The target, a helix-turn-helix transcriptional regulator from Eubacteriales, posed a problem of mixed chemistry. Its site combined aliphatic and aromatic side chains with polar groups, which are costly to bury without a hydrogen-bonding partner. The starting binder was a 68-residue miniprotein with three helices. All structures and binding effects described here came from calculation, not experiment.

Target sequence: PPVSVSGFLDICHRIYELADSDDYIRDMKINSELNYLLTLLMNESWHPGEEHRDADLKKQNVLPVKQYLDEHYQEKISLDFLAEHFFISKYYLTRVFREQFGVSISSYLMNRRVTKAKYMLRFSDEKIKTIGYKCGLGEPHYFSRVFRQMEGMSPLEYREKWEK

Starting binder: MSKEEKKEEKDREFFKELLKKFPDRFEYLREKSQKVNNYDITEEGYAEYYKEALKLIKDIFEFYEKFQ

The two are predicted to dock like this:
Amino acid sequence: PPVSVSGFLDICHRIYELADSDDYIRDMKINSELNYLLTLLMNESWHPGEEHRDADLKKQNVLPVKQYLDEHYQEKISLDFLAEHFFISKYYLTRVFREQFGVSISSYLMNRRVTKAKYMLRFSDEKIKTIGYKCGLGEPHYFSRVFRQMEGMSPLEYREKWEK
Amino acid sequence: MSKEEKKEEKDREFFKELLKKFPDRFEYLREKSQKVNNYDITEEGYAEYYKEALKLIKDIFEFYEKFQ
């Protein structure tokens, strides 16, 4: 029989109440409620496997993610934020982004940050510390480690190589 | 149409729009739920599934508020 919206929301409320509880089998109870909730949705209209028809829409959905990374790489960016902002689950976001662009979101973001750092090291007088923070690579120790992993030398060595 | 039939139609419209709004997230939960049921999930994977499920429920409440 069809489920009412109120019945569906009751399940959601119970899961939320369980999440706040001290019940030591809380996680098992939540999983049971989630299975029930998913079963009700499948009975209503959800047909798993229809995602093939939407493949082109998913490709379009992750292009804005790439554009966002290109424009905001300096900021702290989490998968949680991206998933929420673009209405894509973390699972599908990471999979589809890798399928479309050949690298993980994390690797893509790091490459963009290092590329900007290389530009600033060559073409500005900014202090190494400042470049790390401006590129979203954080404090100097971390910046230096990541840069060395990707370029084979420290930021200071890179600047000195291209000095003139 | 009776009051009951109008309510059922509105309920069906809600589920139609809900499933269109979060399709990837429901599919993710379905896949992870199967792994949990088959004892094929790490402790870290289970924690992520749990956290994603709670986030989705929060977003469903917000979606319902706007749907009305």

## D11E and R25Y

In the starting binder, Asp11 (helix 1) hydrogen-bonded to the backbone of target Val5, and Arg25 (helix 2) touched target Ser89. The mutant came out behind in the prediction and was dropped. Glu11 reached target Ser4 and Val5 without the hydrogen bond, perhaps being too long, and Tyr25 found no partner.

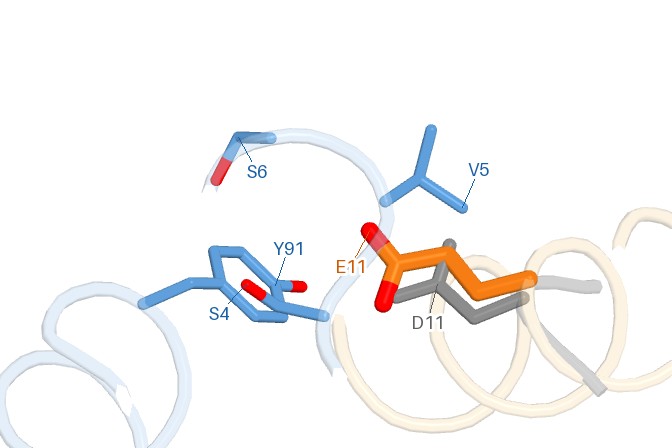
D11E near target Ser4 and Val5, with the old side chain gray, the new one orange and target residues blue. The close-ups each come from a single predicted structure, whose polar contacts are dashed; the text follows the consensus of the predictions, so the two can differ.

## E31R and Y46V

Binder Glu31 (helix 2) had no lasting contact, whereas Tyr46 (helix 3) hydrogen-bonded to the backbone of target Asp27. Predicted affinity was higher, and this mutant became the working design. Neither new residue engaged the target, but the binder shifted and its Tyr50 took over the bond to Asp27. Removing one tyrosine may have let the other settle.

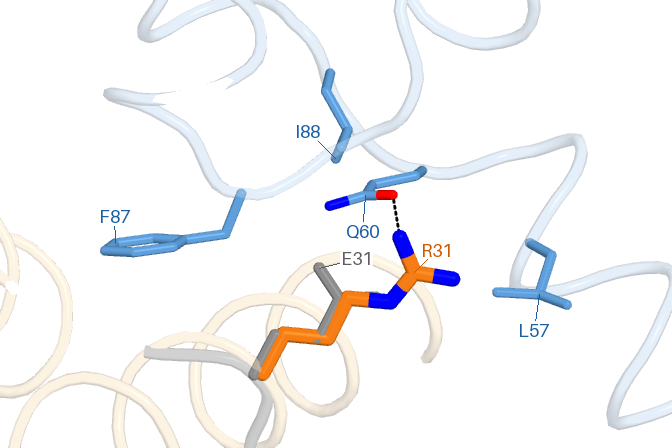
E31R beside target Leu57, Gln60, Phe87 and Ile88.

## F14P and T42V

Binder Phe14 (helix 1) rested against target Val5 and Phe8, while Thr42 lay free in a loop. The mutations were predicted to destabilize the complex greatly, and no reliable binding mode emerged. Proline probably disrupted the helix besides removing an aromatic contact.

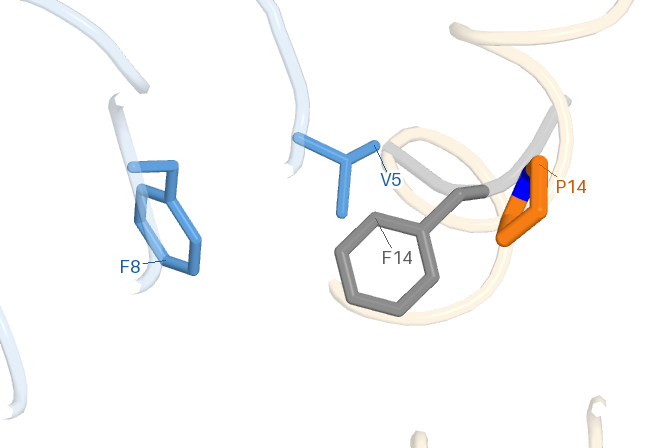
F14P placed on the earlier pose, near target Val5 and Phe8.

## R31E and S33N

In helix 2, binder Arg31 was unengaged and Ser33 grazed target Asn35 and Leu38. Predicted affinity was essentially unchanged, so the working design stood. Asn33 hydrogen-bonded to Asn35 and met Leu38, while Glu31 stayed free. The charge at position 31 seemed to matter little, although the two mutations could have offset each other.

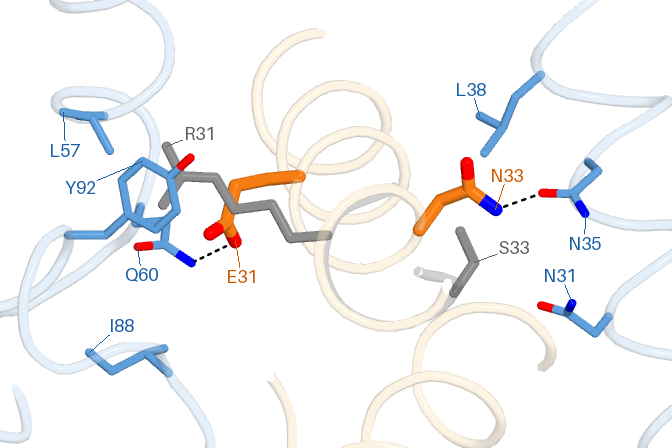
S33N and R31E, with target residues including Asn35, Leu38 and Gln60.

## F26Y, A53S and I57A

Binder Phe26 touched target Leu41; in helix 3, Ala53 met target Leu34, and Ile57 met target Cys12, Ile15 and Tyr16. The modelled interaction became much weaker, without a trustworthy pose. Adding two hydroxyls and trimming an isoleucine plausibly spoiled a nonpolar interface, though no single mutation could be blamed.

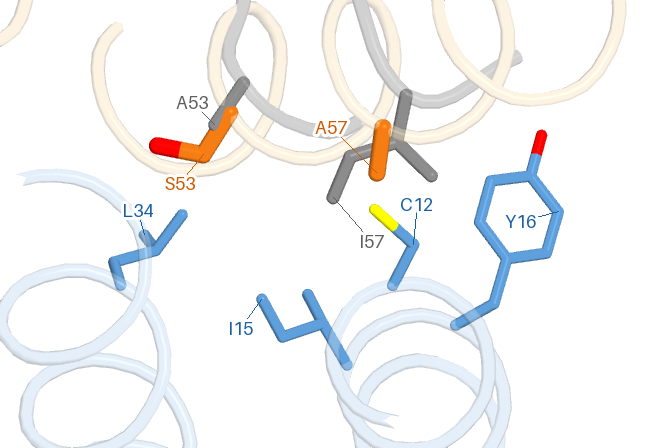
I57A and A53S placed on the earlier pose, near target Cys12, Ile15, Tyr16 and Leu34.

## D11Y, L19V and L54F

Binder Asp11 bonded to the target's Val5 backbone, Leu19 touched target Leu41, and Leu54 lay against target Tyr16 and Ala19. This mutant fell far behind in the prediction. Tyr11 lost the hydrogen bond, as glutamate had, and Val19 met target Trp46 instead. Phe54 reached target Ile15, Ala19 and Ile30, but its bulk may have helped pull binder Phe61 away from Tyr16.

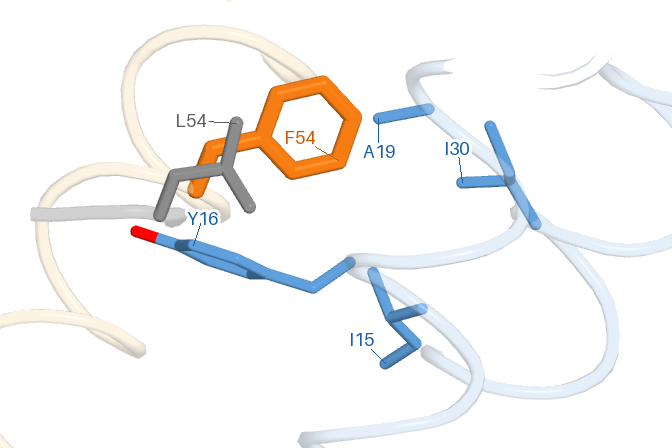
L54F among target Ile15, Tyr16, Ala19 and Ile30.

## L18F and L29P

Binder Leu18 (helix 1) contacted target Phe8, and Leu29 (helix 2) contacted target Leu38. Predicted affinity was far lower, and the binder could not be placed with confidence. Proline, lacking a backbone amide hydrogen, likely distorted helix 2, obscuring any effect of Phe18.

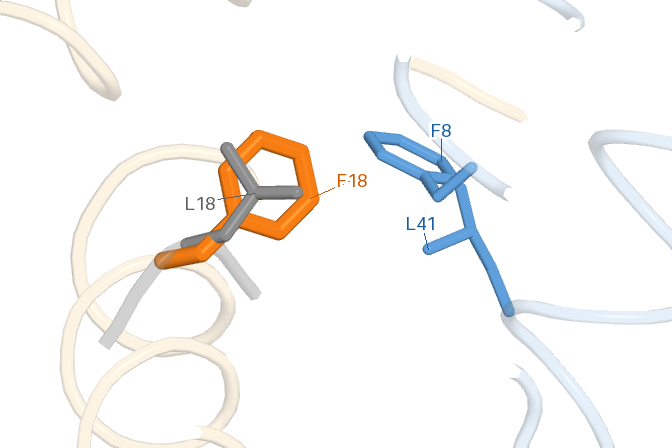
L18F placed on the earlier pose, near target Phe8 and Leu41.

## P23G, S33Q and F61K

Binder Pro23 had no target partner, Ser33 skimmed target Asn35 and Leu38, and Phe61 (helix 3) nestled among target Leu9, Cys12, His13 and Tyr16. The modelled interaction weakened sharply. Gln33 touched Asn35, but Gly23 and Lys61 held nothing. Exchanging a well-surrounded ring for a flexible, charged chain was the likeliest cause.

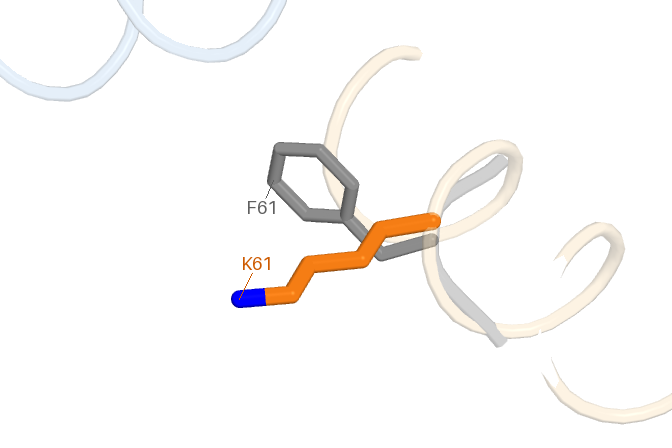
F61K, with no target residue near enough to be drawn.

## L29Q and Y64I

Binder Leu29 met target Leu38, and Tyr64, late in helix 3, covered target Val5 and Leu9. A large destabilization of the complex was predicted. Gln29 still touched Leu38, while Ile64 kept only Leu9. A polar amide beside leucine and the loss of a broad ring may both have reduced hydrophobic burial.

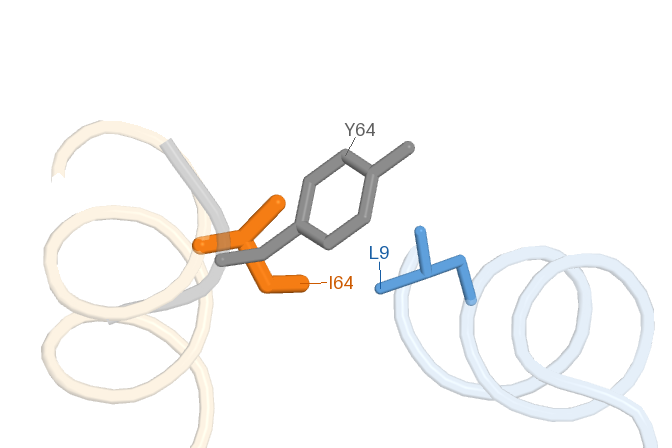
Y64I beside target Leu9.

## K35I and A53F

Binder Lys35 (helix 2) made no persistent contact, and Ala53 sat against target Leu34. The mutant came out far behind in the prediction. Yet Ile35 reached target Asn61 and Tyr92, and Phe53 met target Leu34, Leu37 and Leu38. The ring may have wedged the partners apart, since binder Leu29 lost Leu38 and binder Leu19 moved off target Leu41.

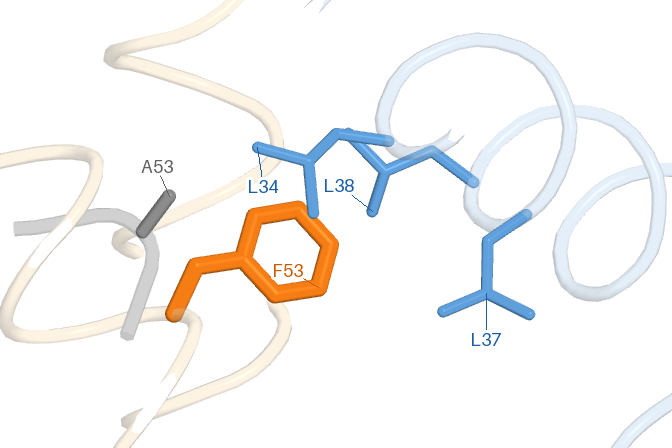
A53F against target Leu34, Leu37 and Leu38.

## E27R, L29W and I57S

Binder Glu27 (helix 2) was free, Leu29 touched target Leu38, and Ile57 lay among target Cys12, Ile15 and Tyr16. Predicted affinity dropped steeply, and no dependable pose was found. Serine, like alanine, probably left that nonpolar patch underfilled, while tryptophan may have crowded position 29.

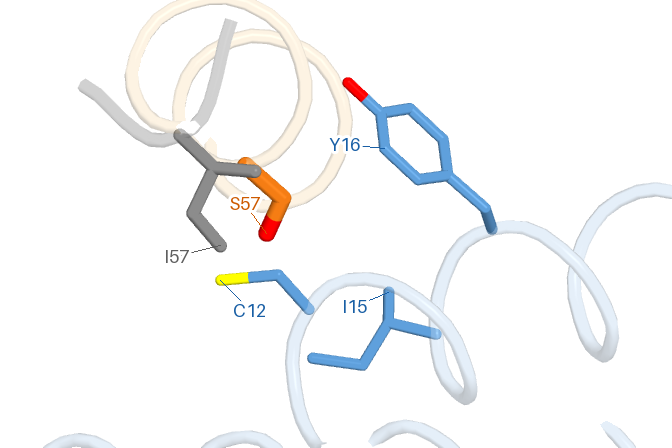
I57S near target Cys12, Ile15 and Tyr16.

## L18F, D24L and R25L

Binder Leu18 touched target Phe8; early in helix 2, Asp24 now met target Asn61 and Arg25 was unengaged. The modelled interaction was much weaker. Phe18 moved to target Leu41, which binder Leu19 lost, suggesting that the ring displaced its neighbor. Leu24 only brushed target Phe87 and Leu25 found nothing, so both probably remained exposed.

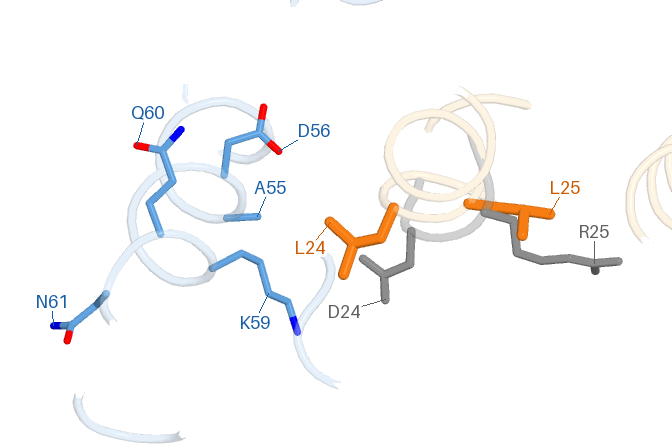
D24L and R25L near target Ala55, Asp56, Lys59, Gln60 and Asn61.

## Y28W and Y50I

Binder Tyr28 (helix 2) lacked a steady partner, while Tyr50 (helix 3) bonded to the target's Asp27 backbone and touched its Ile30 and Leu34. The mutant came out ahead in the prediction and became the working design. Trp28 made no lasting contact, and Ile50 retained Asp27 and Ile30 without the hydrogen bond. Binder Val36 and Tyr49 now reached target Asn31, so a shift in pose may explain the gain.

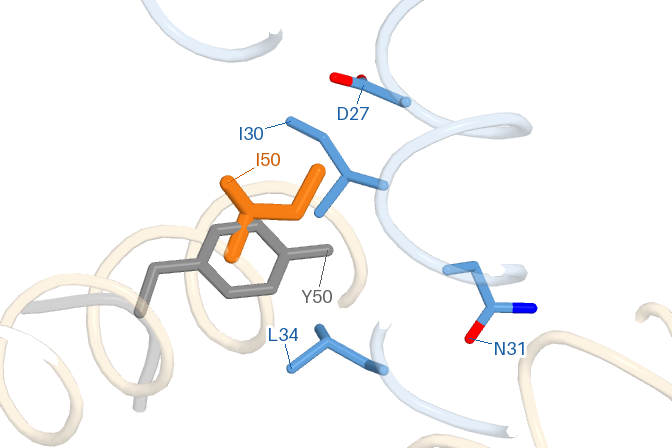
Y50I with target Asp27, Ile30, Asn31 and Leu34.

## V36G and N37T

Late in helix 2, binder Val36 touched target Asn31, and Asn37 hydrogen-bonded to target Asn31 and Asn35. Predicted affinity was lower. Neither replacement held the target, and binder Tyr49 also lost Asn31. Threonine was probably too short to replace the amide, and glycine may have loosened the helix.

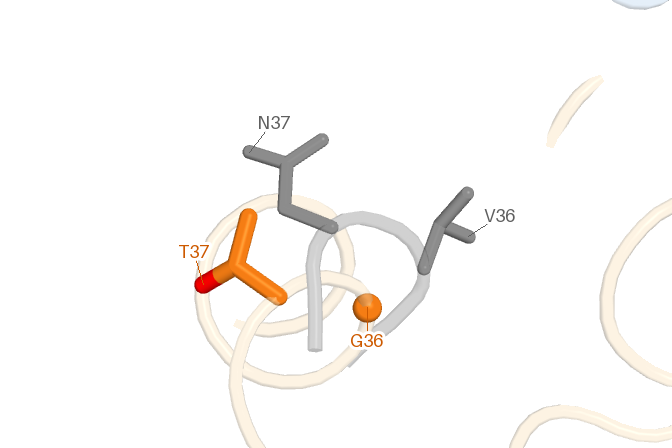
N37T and V36G, with no target residue close enough to appear.

## R12S, R30W and I50H

Binder Arg12 (helix 1) was free, Arg30 (helix 2) grazed target Leu38 and Met42, and Ile50 touched target Asp27 and Ile30. The mutations were predicted to stabilize the complex and were all carried forward. Ser12 brushed target Glu44, Trp30 lay against target Trp46, Pro48 and Gly49, and His50 added a hydrogen bond to target Asn31. Binder Glu27 and Lys32 also bonded to the target backbone, at Gly49 and Glu84 respectively. The indole plausibly suited the loop's nonpolar face and the imidazole its polar neighbors, but neither was tested alone.

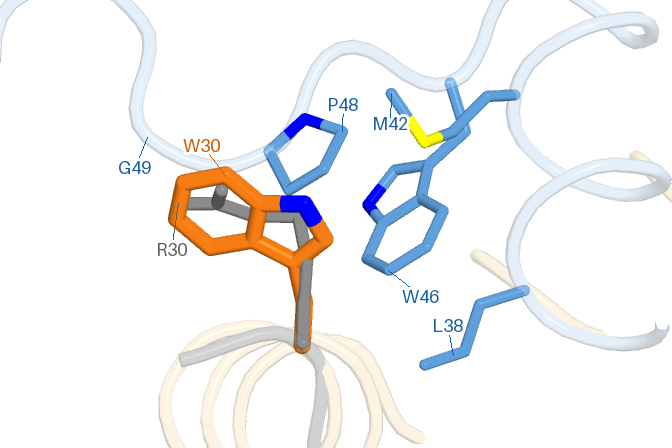
R30W with target Leu38, Met42, Trp46, Pro48 and Gly49.

## G45H and H50N

In helix 3, binder Gly45 skimmed target Glu84, and His50 contacted target Asp27, Ile30 and Asn31. The modelled interaction became far weaker. His45 found no partner, and Asn50 bonded to Asp27 but lost the other two. Binder Trp28 also left target His85 and Phe87, which it had by then reached. Asparagine may have been too small to cover Ile30, and histidine may have crowded the neighboring surface.

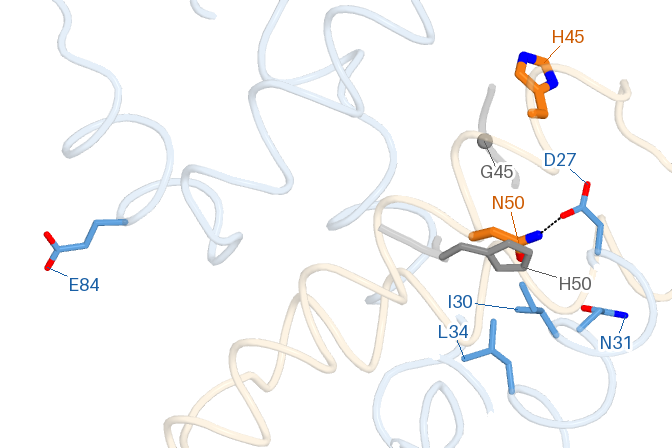
H50N and G45H with target Asp27, Ile30, Asn31, Leu34 and Glu84.

## F15R and T42V

Binder Phe15 (helix 1) spanned target Val3, Ser4, Val5, Phe8, Leu41 and Glu44, while the loop residue Thr42 grazed target Glu84. The mutant came out behind in the prediction. Arg15 kept only Val3, bonding to its backbone, Val42 was unengaged, and binder Asp11 lost its hydrogen bond. The new polar contact probably could not repay the lost aromatic burial.

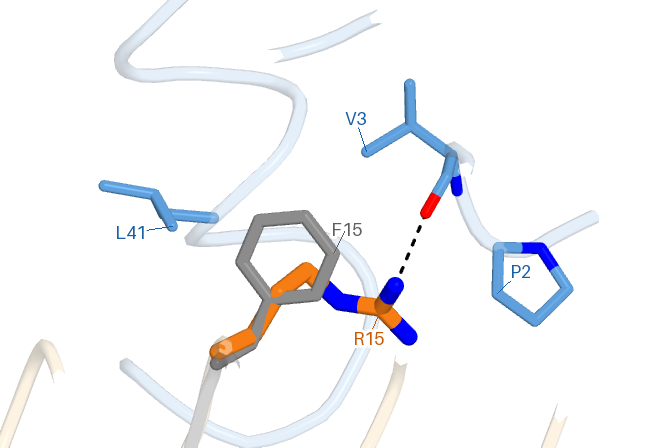
F15R near target Pro2, Val3 and Leu41.

## The resulting design

The best design combined R12S, Y28W, R30W, E31R, Y46V and Y50H. It came out far ahead of the start in the prediction, with a confidently modelled interface.

Final binder: MSKEEKKEEKDSEFFKELLKKFPDRFEWLWRKSQKVNNYDITEEGVAEYHKEALKLIKDIFEFYEKFQ

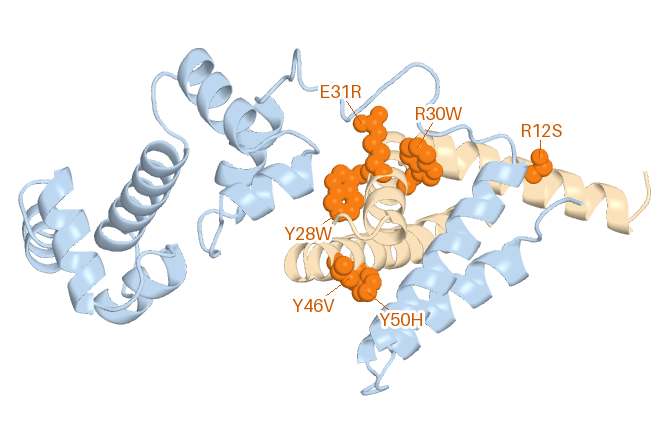
The final complex, with the target pale blue, the binder pale orange and the mutated side chains as orange spheres.

Although mutations were always tested in groups, the predictions favored a consistent nonpolar core. Binder Phe14, Phe15, Leu18 and Tyr64 covered the target around Val5 and Phe8; Leu19 and Phe26 met its Leu41 and Trp46; and Leu54, Ile57 and Phe61 lined its helix around Cys12 and Tyr16. Small Ala53 suited target Leu34.

At the margins, the predictions favored binder tryptophans at 30, against the target's Trp46 loop, and at 28, beside its His85 and Phe87. They also favored polar groups of suitable reach: Asp11 for the target's Val5 backbone, Asn37 for its Asn35, and His50 for its Asn31 and Ile30. They argued against prolines within helices, charged or shrunken core residues, replacement of Leu29, and larger rings at positions 18, 53 and 54, even where these made new contacts.